Interviewer: The target is an HPt domain-containing protein from Vibrio: MIDFSPFFKELDNNSESIQLVLEAFLEEYRDCQRTINQLYKEQNWPQLFMLAHSLKGILTSFGETEVSALLTNIETQSRVNGPVNEVDINEICQLMPLVEFQVKRELDKSIDSPEQCE

The starting minibinder is: EMSLPHPFLLVLIIILPLLQQLLDDDDDVDDEEIIEEVKKEIKKFMKFYADNHDDDDDIVFVFGAYKFLMSIAKRLIKRRRKR

The two are predicted to dock like this:
């Protein structure tokens, strides 16, 4: 369970800001585990590094910890041109849909109760 | 010693108020001009980080997340233009 509260507080609990960020996240990173897996299979370590680094920064800012830890491993390995651990890739593929569900759930709360997210 | 928040958060704190201000004044400013001001502020922020850090990880974040950051800006413009 991601605790978004510190992140939302940094946005002054402003519902428009929260909605913009979460909507943009879902647009840009929905199903990103497919891209991660494809970059792994292609051994495209520079692009895998870039994606892992960026996604980790966003997820840690949201208060996410599990996928963030796996992305740290992948980032470290891809930064030195691999090889990247397939177990970590597979775990990310299993966990990212749960992250996306939690983000969507928070977005829906913000739309339904803007005063509470302010 | 400075403990800076993650650049994602700092960019959001800078970008969102700037966009709101520009859009509030926006009878004469087109969307491309607003986007260029956002890019300009991101570049200033990146230079600040480069001058104050030993490695470029914060700059790498902004490059890797650039489409995401610009999607936030474009979505705000779209919402305000519907009004």
């Amino acid at each position: 369970m991601i605790d978004f509260s510190p992140f939302f507080k940094e946005l002054d609990n402003n519902s428009e800001s929260i909605q913009l960020v979460l909507e943009a996240f879902l647009e840009e990173y929905r199903d990103c585990q497919r891209t991660i897996n494809q970059l792994y299979k292609e051994q495209n370590w520079p692009q895998l590094f870039m994606l892992a680094h960026s996604l980790k920064g966003i997820l840690t800012s949201f208060g996410e910890t599990e996928v963030s830890a796996l992305l740290t491993n992948i980032e470290t390995q891809s930064r030195v041109n691999g090889p990247v651990n397939e177990v970590d890739i597979n775990e990310i593929c299993q966990l990212m849909p749960l992250v996306e569900f939690q983000v969507k759930r928070e977005l829906d709360k913000s739309i339904d109760s803007p005063e509470q997210c302010e | 010693e400075m403990s800076l928040p993650h650049p994602f958060l700092l960019v959001l704190i800078i970008i969102l108020p700037l966009l709101q201000q520009l859009l509030d004044d926006d009878d004469d400013v087109d969307d491309e001009e607003i986007i260029e001001e956002v890019k300009k502020e991101i570049k200033k922020f990146m230079k600040f980080y480069a001058d104050n850090h030993d490695d470029d990880d914060d700059i790498v974040f902004v490059f890797g997340a650039y489409k995401f950051l610009m999607s936030i800006a474009k979505r705000l413009i779209k919402r305000r233009r519907k009004r």

Designer: All structures and outcomes here come from computational prediction, not from measurement.

Interviewer: What happens with I72K/R75M in the binder? Ile72 rests on the target's Val21, while Arg75 touches Ala24 and forms salt bridges with Glu23 and Glu27.

Designer: The candidate scores far below the start, which remains the working design. It has no reliable pose, so I can only infer that putting a charge against valine and removing two salt bridges are both costly.

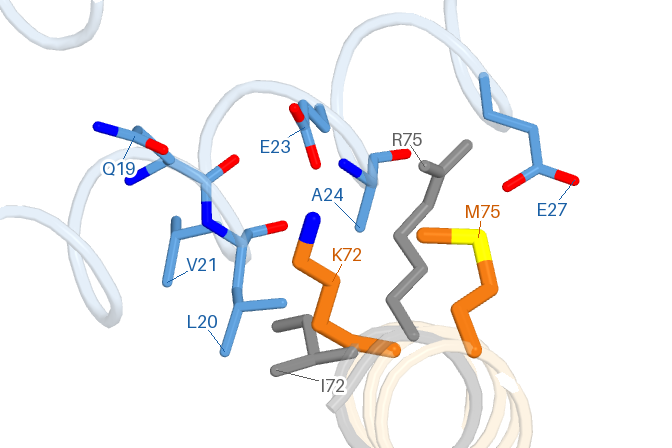
I72K/R75M overlaid on the earlier pose, with old side chains gray, new ones orange, and target residues including Val21, Glu23 and Glu27 blue. These views use one predicted model apiece and draw its polar contacts as dashes; the discussion ignores those that don't recur across predictions.

Interviewer: And F8P/L16I? Phe8 lies against the target's Phe7, Ile58, Ser61 and Phe62, and Leu16 grazes its Ser17 and Leu20.

Designer: It ranks about level and is not kept. Pro8 touches only target Gly57, and Ile16 meets Ser17. New hydrogen bonds from binder Gln20 to target Glu16 and Ser17 may help offset the lost aromatic packing.

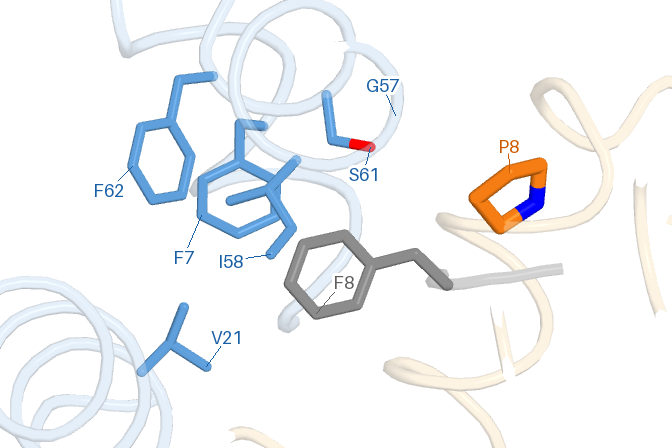
F8P with target Phe7, Gly57, Ile58, Ser61 and Phe62.

Interviewer: What about L16Q/F68L? Leu16 is peripheral, while Phe68, on helix 3, sits among the target's Ala24, Phe25, Glu28, Tyr29 and Ile58.

Designer: Predicted affinity is far lower, with no dependable pose. Leucine may be too small for that largely hydrophobic pocket, though the glutamine could contribute.

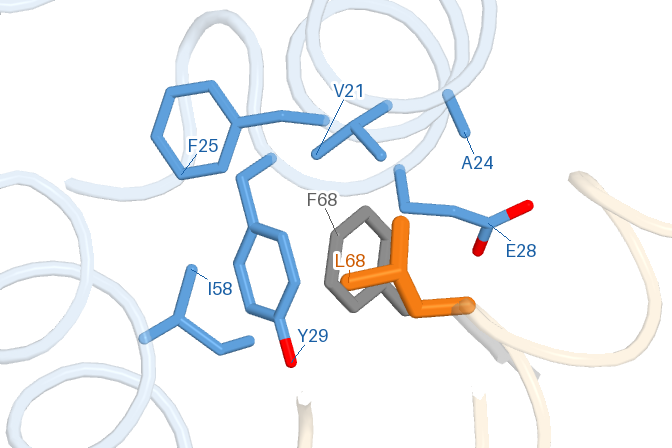
F68L with target Ala24, Phe25, Tyr29 and Ile58.

Interviewer: F68M/R79Q changes the same pocket residue along with binder Arg79, which hydrogen-bonds to target Gln19, touches Leu20 and pairs with Glu23.

Designer: That ranks worse. Met68 keeps most of the pocket contacts, but Gln79 hardly reaches the target, and binder Phe8 loses much of its packing. Flexible methionine may partly substitute for the ring, whereas neutral glutamine cannot form the salt bridge.

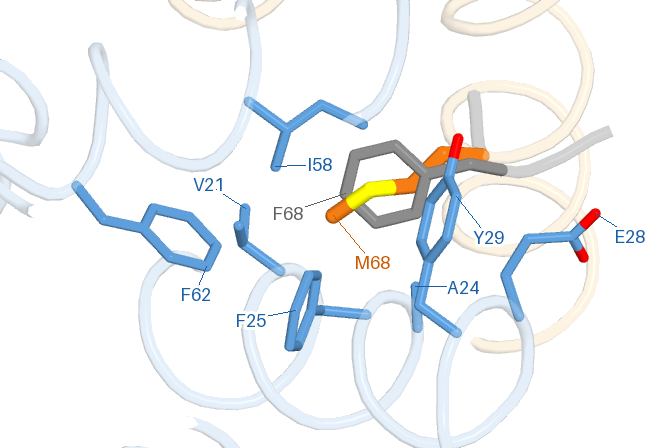
F68M with target Val21, Ala24, Phe25, Tyr29 and Ile58.

Interviewer: How does H6T/F68W do? His6, in a loop, touches target Gly57, and Phe68 gives way to a larger ring in the pocket.

Designer: It scores far below the working design. Thr6 hydrogen-bonds to target Ser61, and Trp68 reaches Phe62 and bonds to the Val21 backbone. However, binder Phe8 loses target Phe7, Ser61 and Phe62. The bulkier ring may gain contacts at its neighbor's expense.

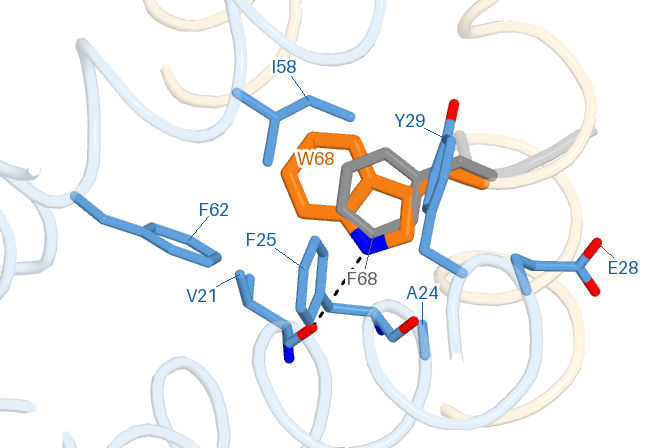
F68W with target Val21, Phe25, Tyr29, Ile58 and Phe62.

Interviewer: And L16Y/V60Q? Leu16 skims the surface, and Val60 sits against the target's Phe49, Met50 and His53.

Designer: This ranks far worse, and its placement is uncertain. A polar amide probably suits that greasy patch poorly, but I cannot exclude crowding by the tyrosine.

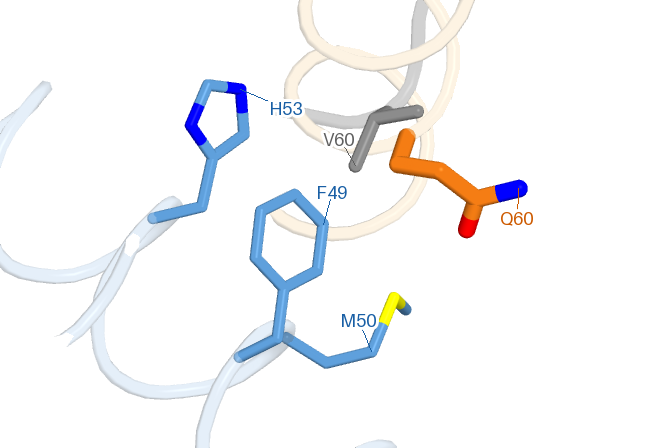
V60Q with target Phe49, Met50 and His53.

Interviewer: What of L12I/R79M? Leu12, on helix 1, touches target Phe7 and Val21, and binder Arg79 has its bonds to target Gln19 and Glu23.

Designer: Predicted affinity is lower. Ile12 only brushes target Leu11 and Val21, while Met79 lies on Glu16 and Leu20 without those bonds. Binder Arg83 gains a salt bridge to target Glu16, apparently too little to cover the looser packing and lost polar contacts.

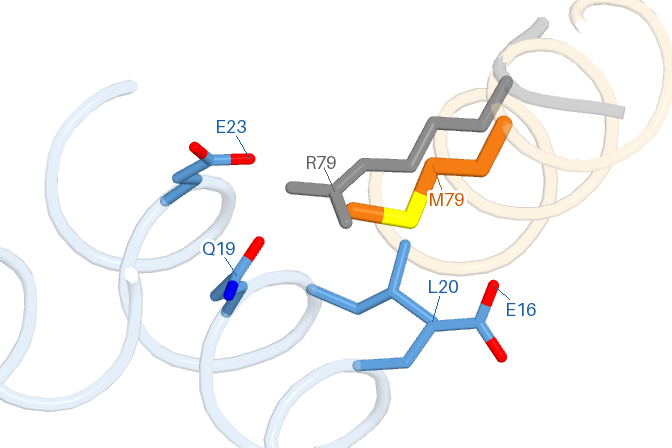
R79M with target Glu16, Gln19, Leu20 and Glu23.

Interviewer: How about I13K/L16I? Ile13 scarcely reaches target Glu10, and Leu16 is similarly loose against Ser17 and Leu20.

Designer: It scores above the start and becomes the working design. Lys13 forms a salt bridge with target Glu10, while Ile16 just grazes Ser17. The new charge pair is the likelier cause, although neither replacement appears alone.

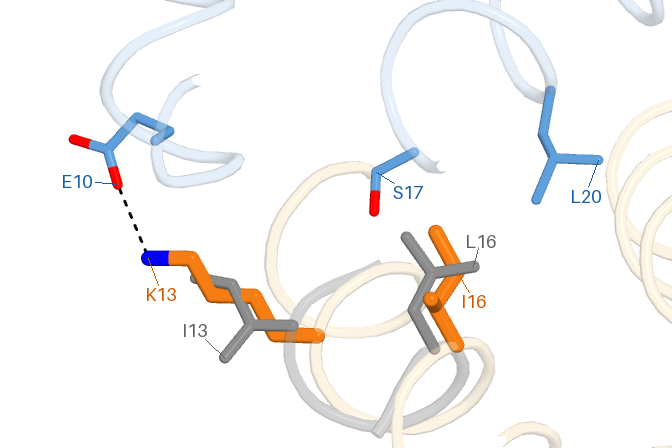
I13K/L16I with target Glu10, Ser17 and Leu20.

Interviewer: From there, what does F68L/R75Y do? Phe68 fills its pocket, and Arg75 pairs with target Glu23 and Glu27.

Designer: The candidate ranks far worse. Leu68 keeps target Ala24, Phe25 and Tyr29 but misses Glu28 and Ile58. Tyr75 leans on target Leu20 and Glu23 with no salt bridges. An underfilled pocket and the lost charge probably both matter.

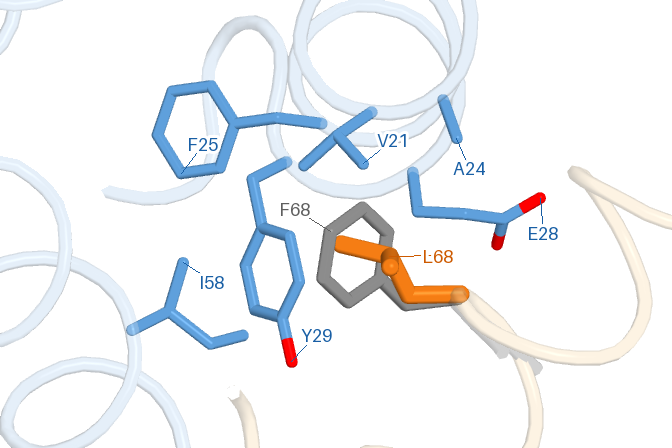
F68L with target Ala24, Phe25, Glu28, Tyr29 and Ile58.

Interviewer: And L12E/F68L, combining that pocket replacement with a change to the leucine on target Phe7 and Val21?

Designer: Predicted affinity is much lower. Glu12 sits near the target's Asp12, where like charges should repel, and Leu68 misses target Phe25. The bridge from binder Lys13 to target Glu10 also disappears, suggesting the disturbance spreads along helix 1.

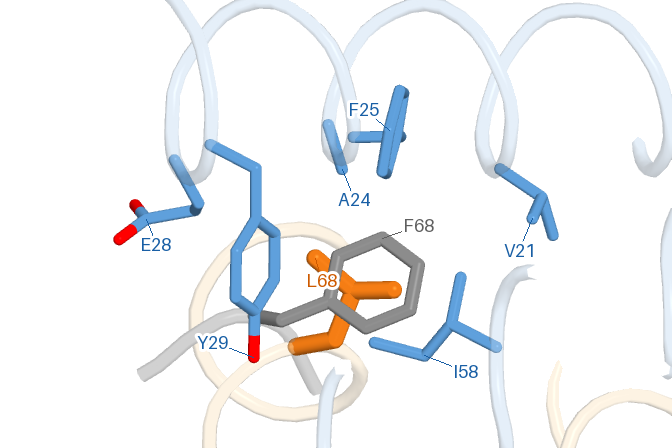
F68L with target Val21, Ala24, Phe25 and Tyr29.

Interviewer: What about L9K/L76R? Leu9 touches the target's Phe7 and Glu10, and Leu76 its Glu16 and Leu20.

Designer: It scores far below the working design. Lys9 pairs with target Glu10 and Arg76 with Glu16, but position 9 loses target Phe7, and binder Arg80 loses its own bridge to Glu16. The candidate seems to trade hydrophobic packing for acids that already have partners.

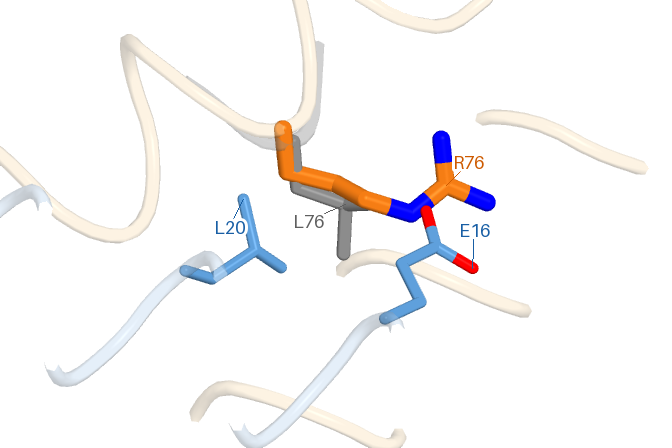
L76R with target Glu16 and Leu20.

Interviewer: And S71H/R75I? Ser71 hydrogen-bonds to target Glu27 and touches Glu28, a turn away from Arg75 and its bridges to target Glu23 and Glu27.

Designer: That ranks far worse. His71 hydrogen-bonds to target Glu28, and Ile75 lies across Leu20, Glu23, Ala24 and Glu27. Losing the positive charge over this acidic stretch is a plausible cause, though binder Phe8 also sheds contacts.

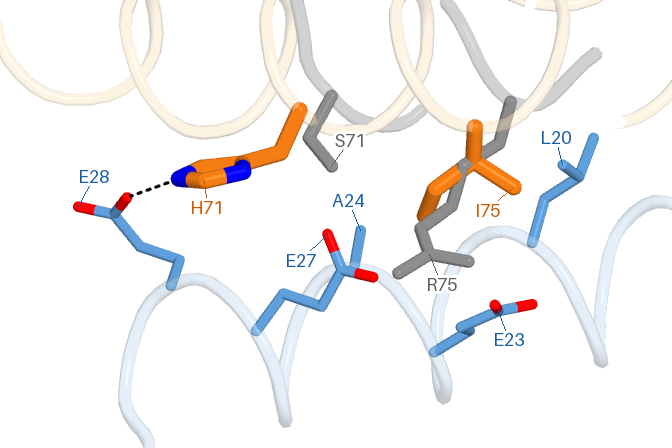
S71H/R75I with target Leu20, Glu23, Ala24, Glu27 and Glu28.

Interviewer: How does A65V/S71K fare? Ala65 lightly touches target Tyr29 and Ser54, and Ser71 again starts against Glu27 and Glu28.

Designer: Predicted affinity is higher, so both replacements join the working design. Val65 nestles against target Ser54 and Ile58, and Lys71 forms a salt bridge with Glu28. Filling a small gap and pairing another acid could each help.

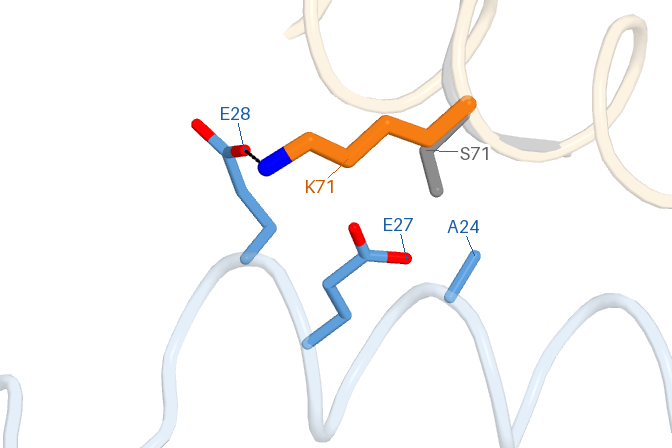
S71K with target Ala24, Glu27 and Glu28.

Interviewer: What about F61L/F68I? Phe61 covers the target's Ser54, Gly57 and Ile58, and Phe68 occupies the pocket by its Phe25 and Tyr29.

Designer: It scores far below the working design. Leu61 touches only target His53, and Ile68 loses Glu28 and Tyr29. The smaller aliphatic side chains probably cannot cover what the flat rings do.

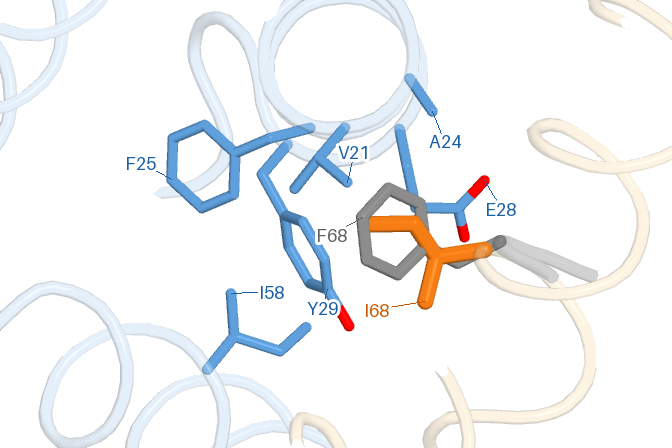
F68I with target Ala24, Phe25, Glu28, Tyr29 and Ile58.

Interviewer: And H6K/K82A? His6 rests on target Gly57, while Lys82 makes no lasting contact.

Designer: This ranks better and becomes the working design. Lys6 touches target Ser61, binder Lys71 gains target Ala24, and binder Ile72 gains Leu20. Other contacts vanish, including that of binder Phe68 with target Ile58, so the contacts do not clearly explain the gain.

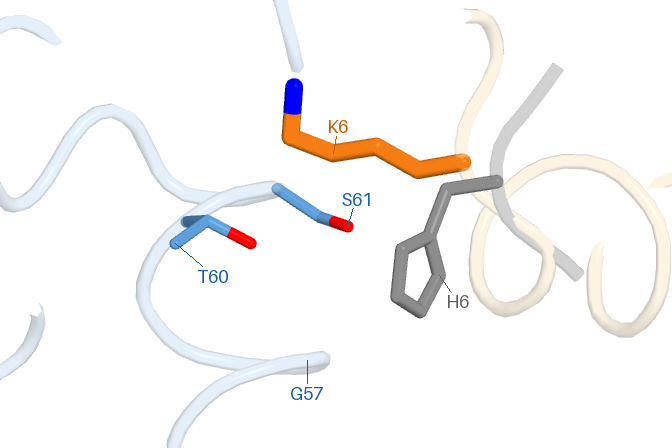
H6K with target Gly57, Thr60 and Ser61.

Interviewer: What does D24K/G64Q do? Asp24 has no regular partner on the target, and Gly64 only skims its Met50 and Ser54.

Designer: Predicted affinity is far lower. Lys24 stays unengaged, while Gln64 presses on target Met50 and hydrogen-bonds to Ser54. Those added contacts do not account for the drop. There may be too little room at position 64, or the charge reversal may unsettle the binder.

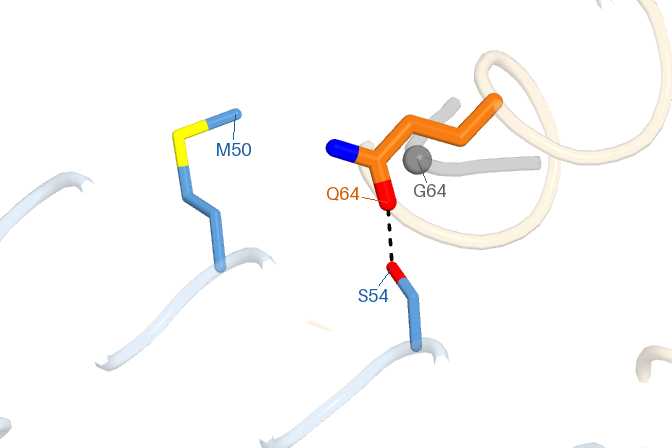
G64Q with target Met50 and Ser54.

Interviewer: And M2I/Q20E? Met2 makes no consistent contact, and Gln20 hydrogen-bonds to target Glu16.

Designer: The candidate ranks worse. Ile2 remains unengaged, and Glu20 puts a negative charge beside target Glu16, probably turning a hydrogen bond into repulsion.

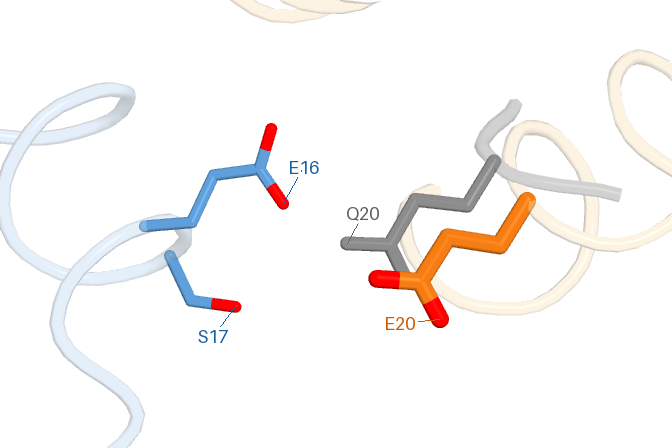
Q20E with target Glu16 and Ser17.

Interviewer: Which design comes out best overall?

Designer: The one carrying H6K/I13K/L16I/A65V/S71K/K82A. It ranks far better than the start, and its interface is predicted with confidence: EMSLPKPFLLVLKIIIPLLQQLLDDDDDVDDEEIIEEVKKEIKKFMKFYADNHDDDDDIVFVFGVYKFLMKIAKRLIKRRRAR

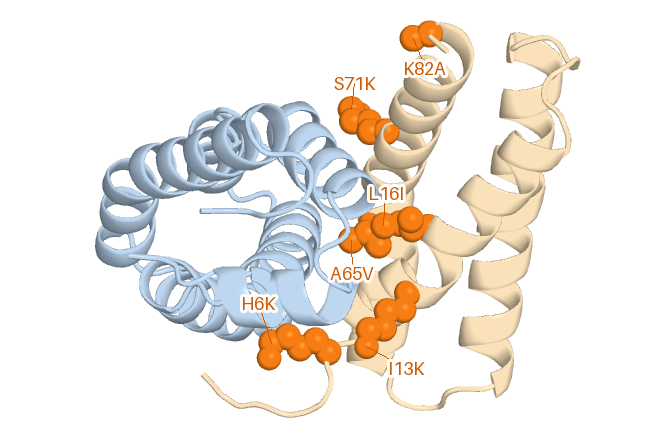
The final complex, with the target pale blue, the binder pale orange, and side chains that differ from the start as orange spheres.

Interviewer: So what does this target want from a binder?

Designer: The predictions favor a hydrophobic center bordered by positive charges, though the replacements come in pairs, so individual roles are inferred. On helix 3, they favor Phe68 in the pocket by target Phe25 and Tyr29, Phe61 over Gly57 and Ile58, Val60 on Met50 and His53, and Ile72 on Val21. On helix 1, they favor Leu9 and Leu12 against target Phe7, while position 8 appears more tolerant.

Around that center, the binder's basic residues meet the target's acids: Lys13 with Glu10, Lys71 with Glu28, Arg75 with Glu23 and Glu27, Arg79 with Glu23, and Arg80 with Glu16. Positive charge seems most useful where it reaches an unpaired acid without sacrificing packing.

The predictions disfavor candidates that resize Phe68, make the hydrophobic positions 9, 12, 60, 72 or 76 polar, or remove the binder's arginines at 75 or 79. They also suggest keeping position 64 small and avoiding acids that face the target's Asp12 or Glu16.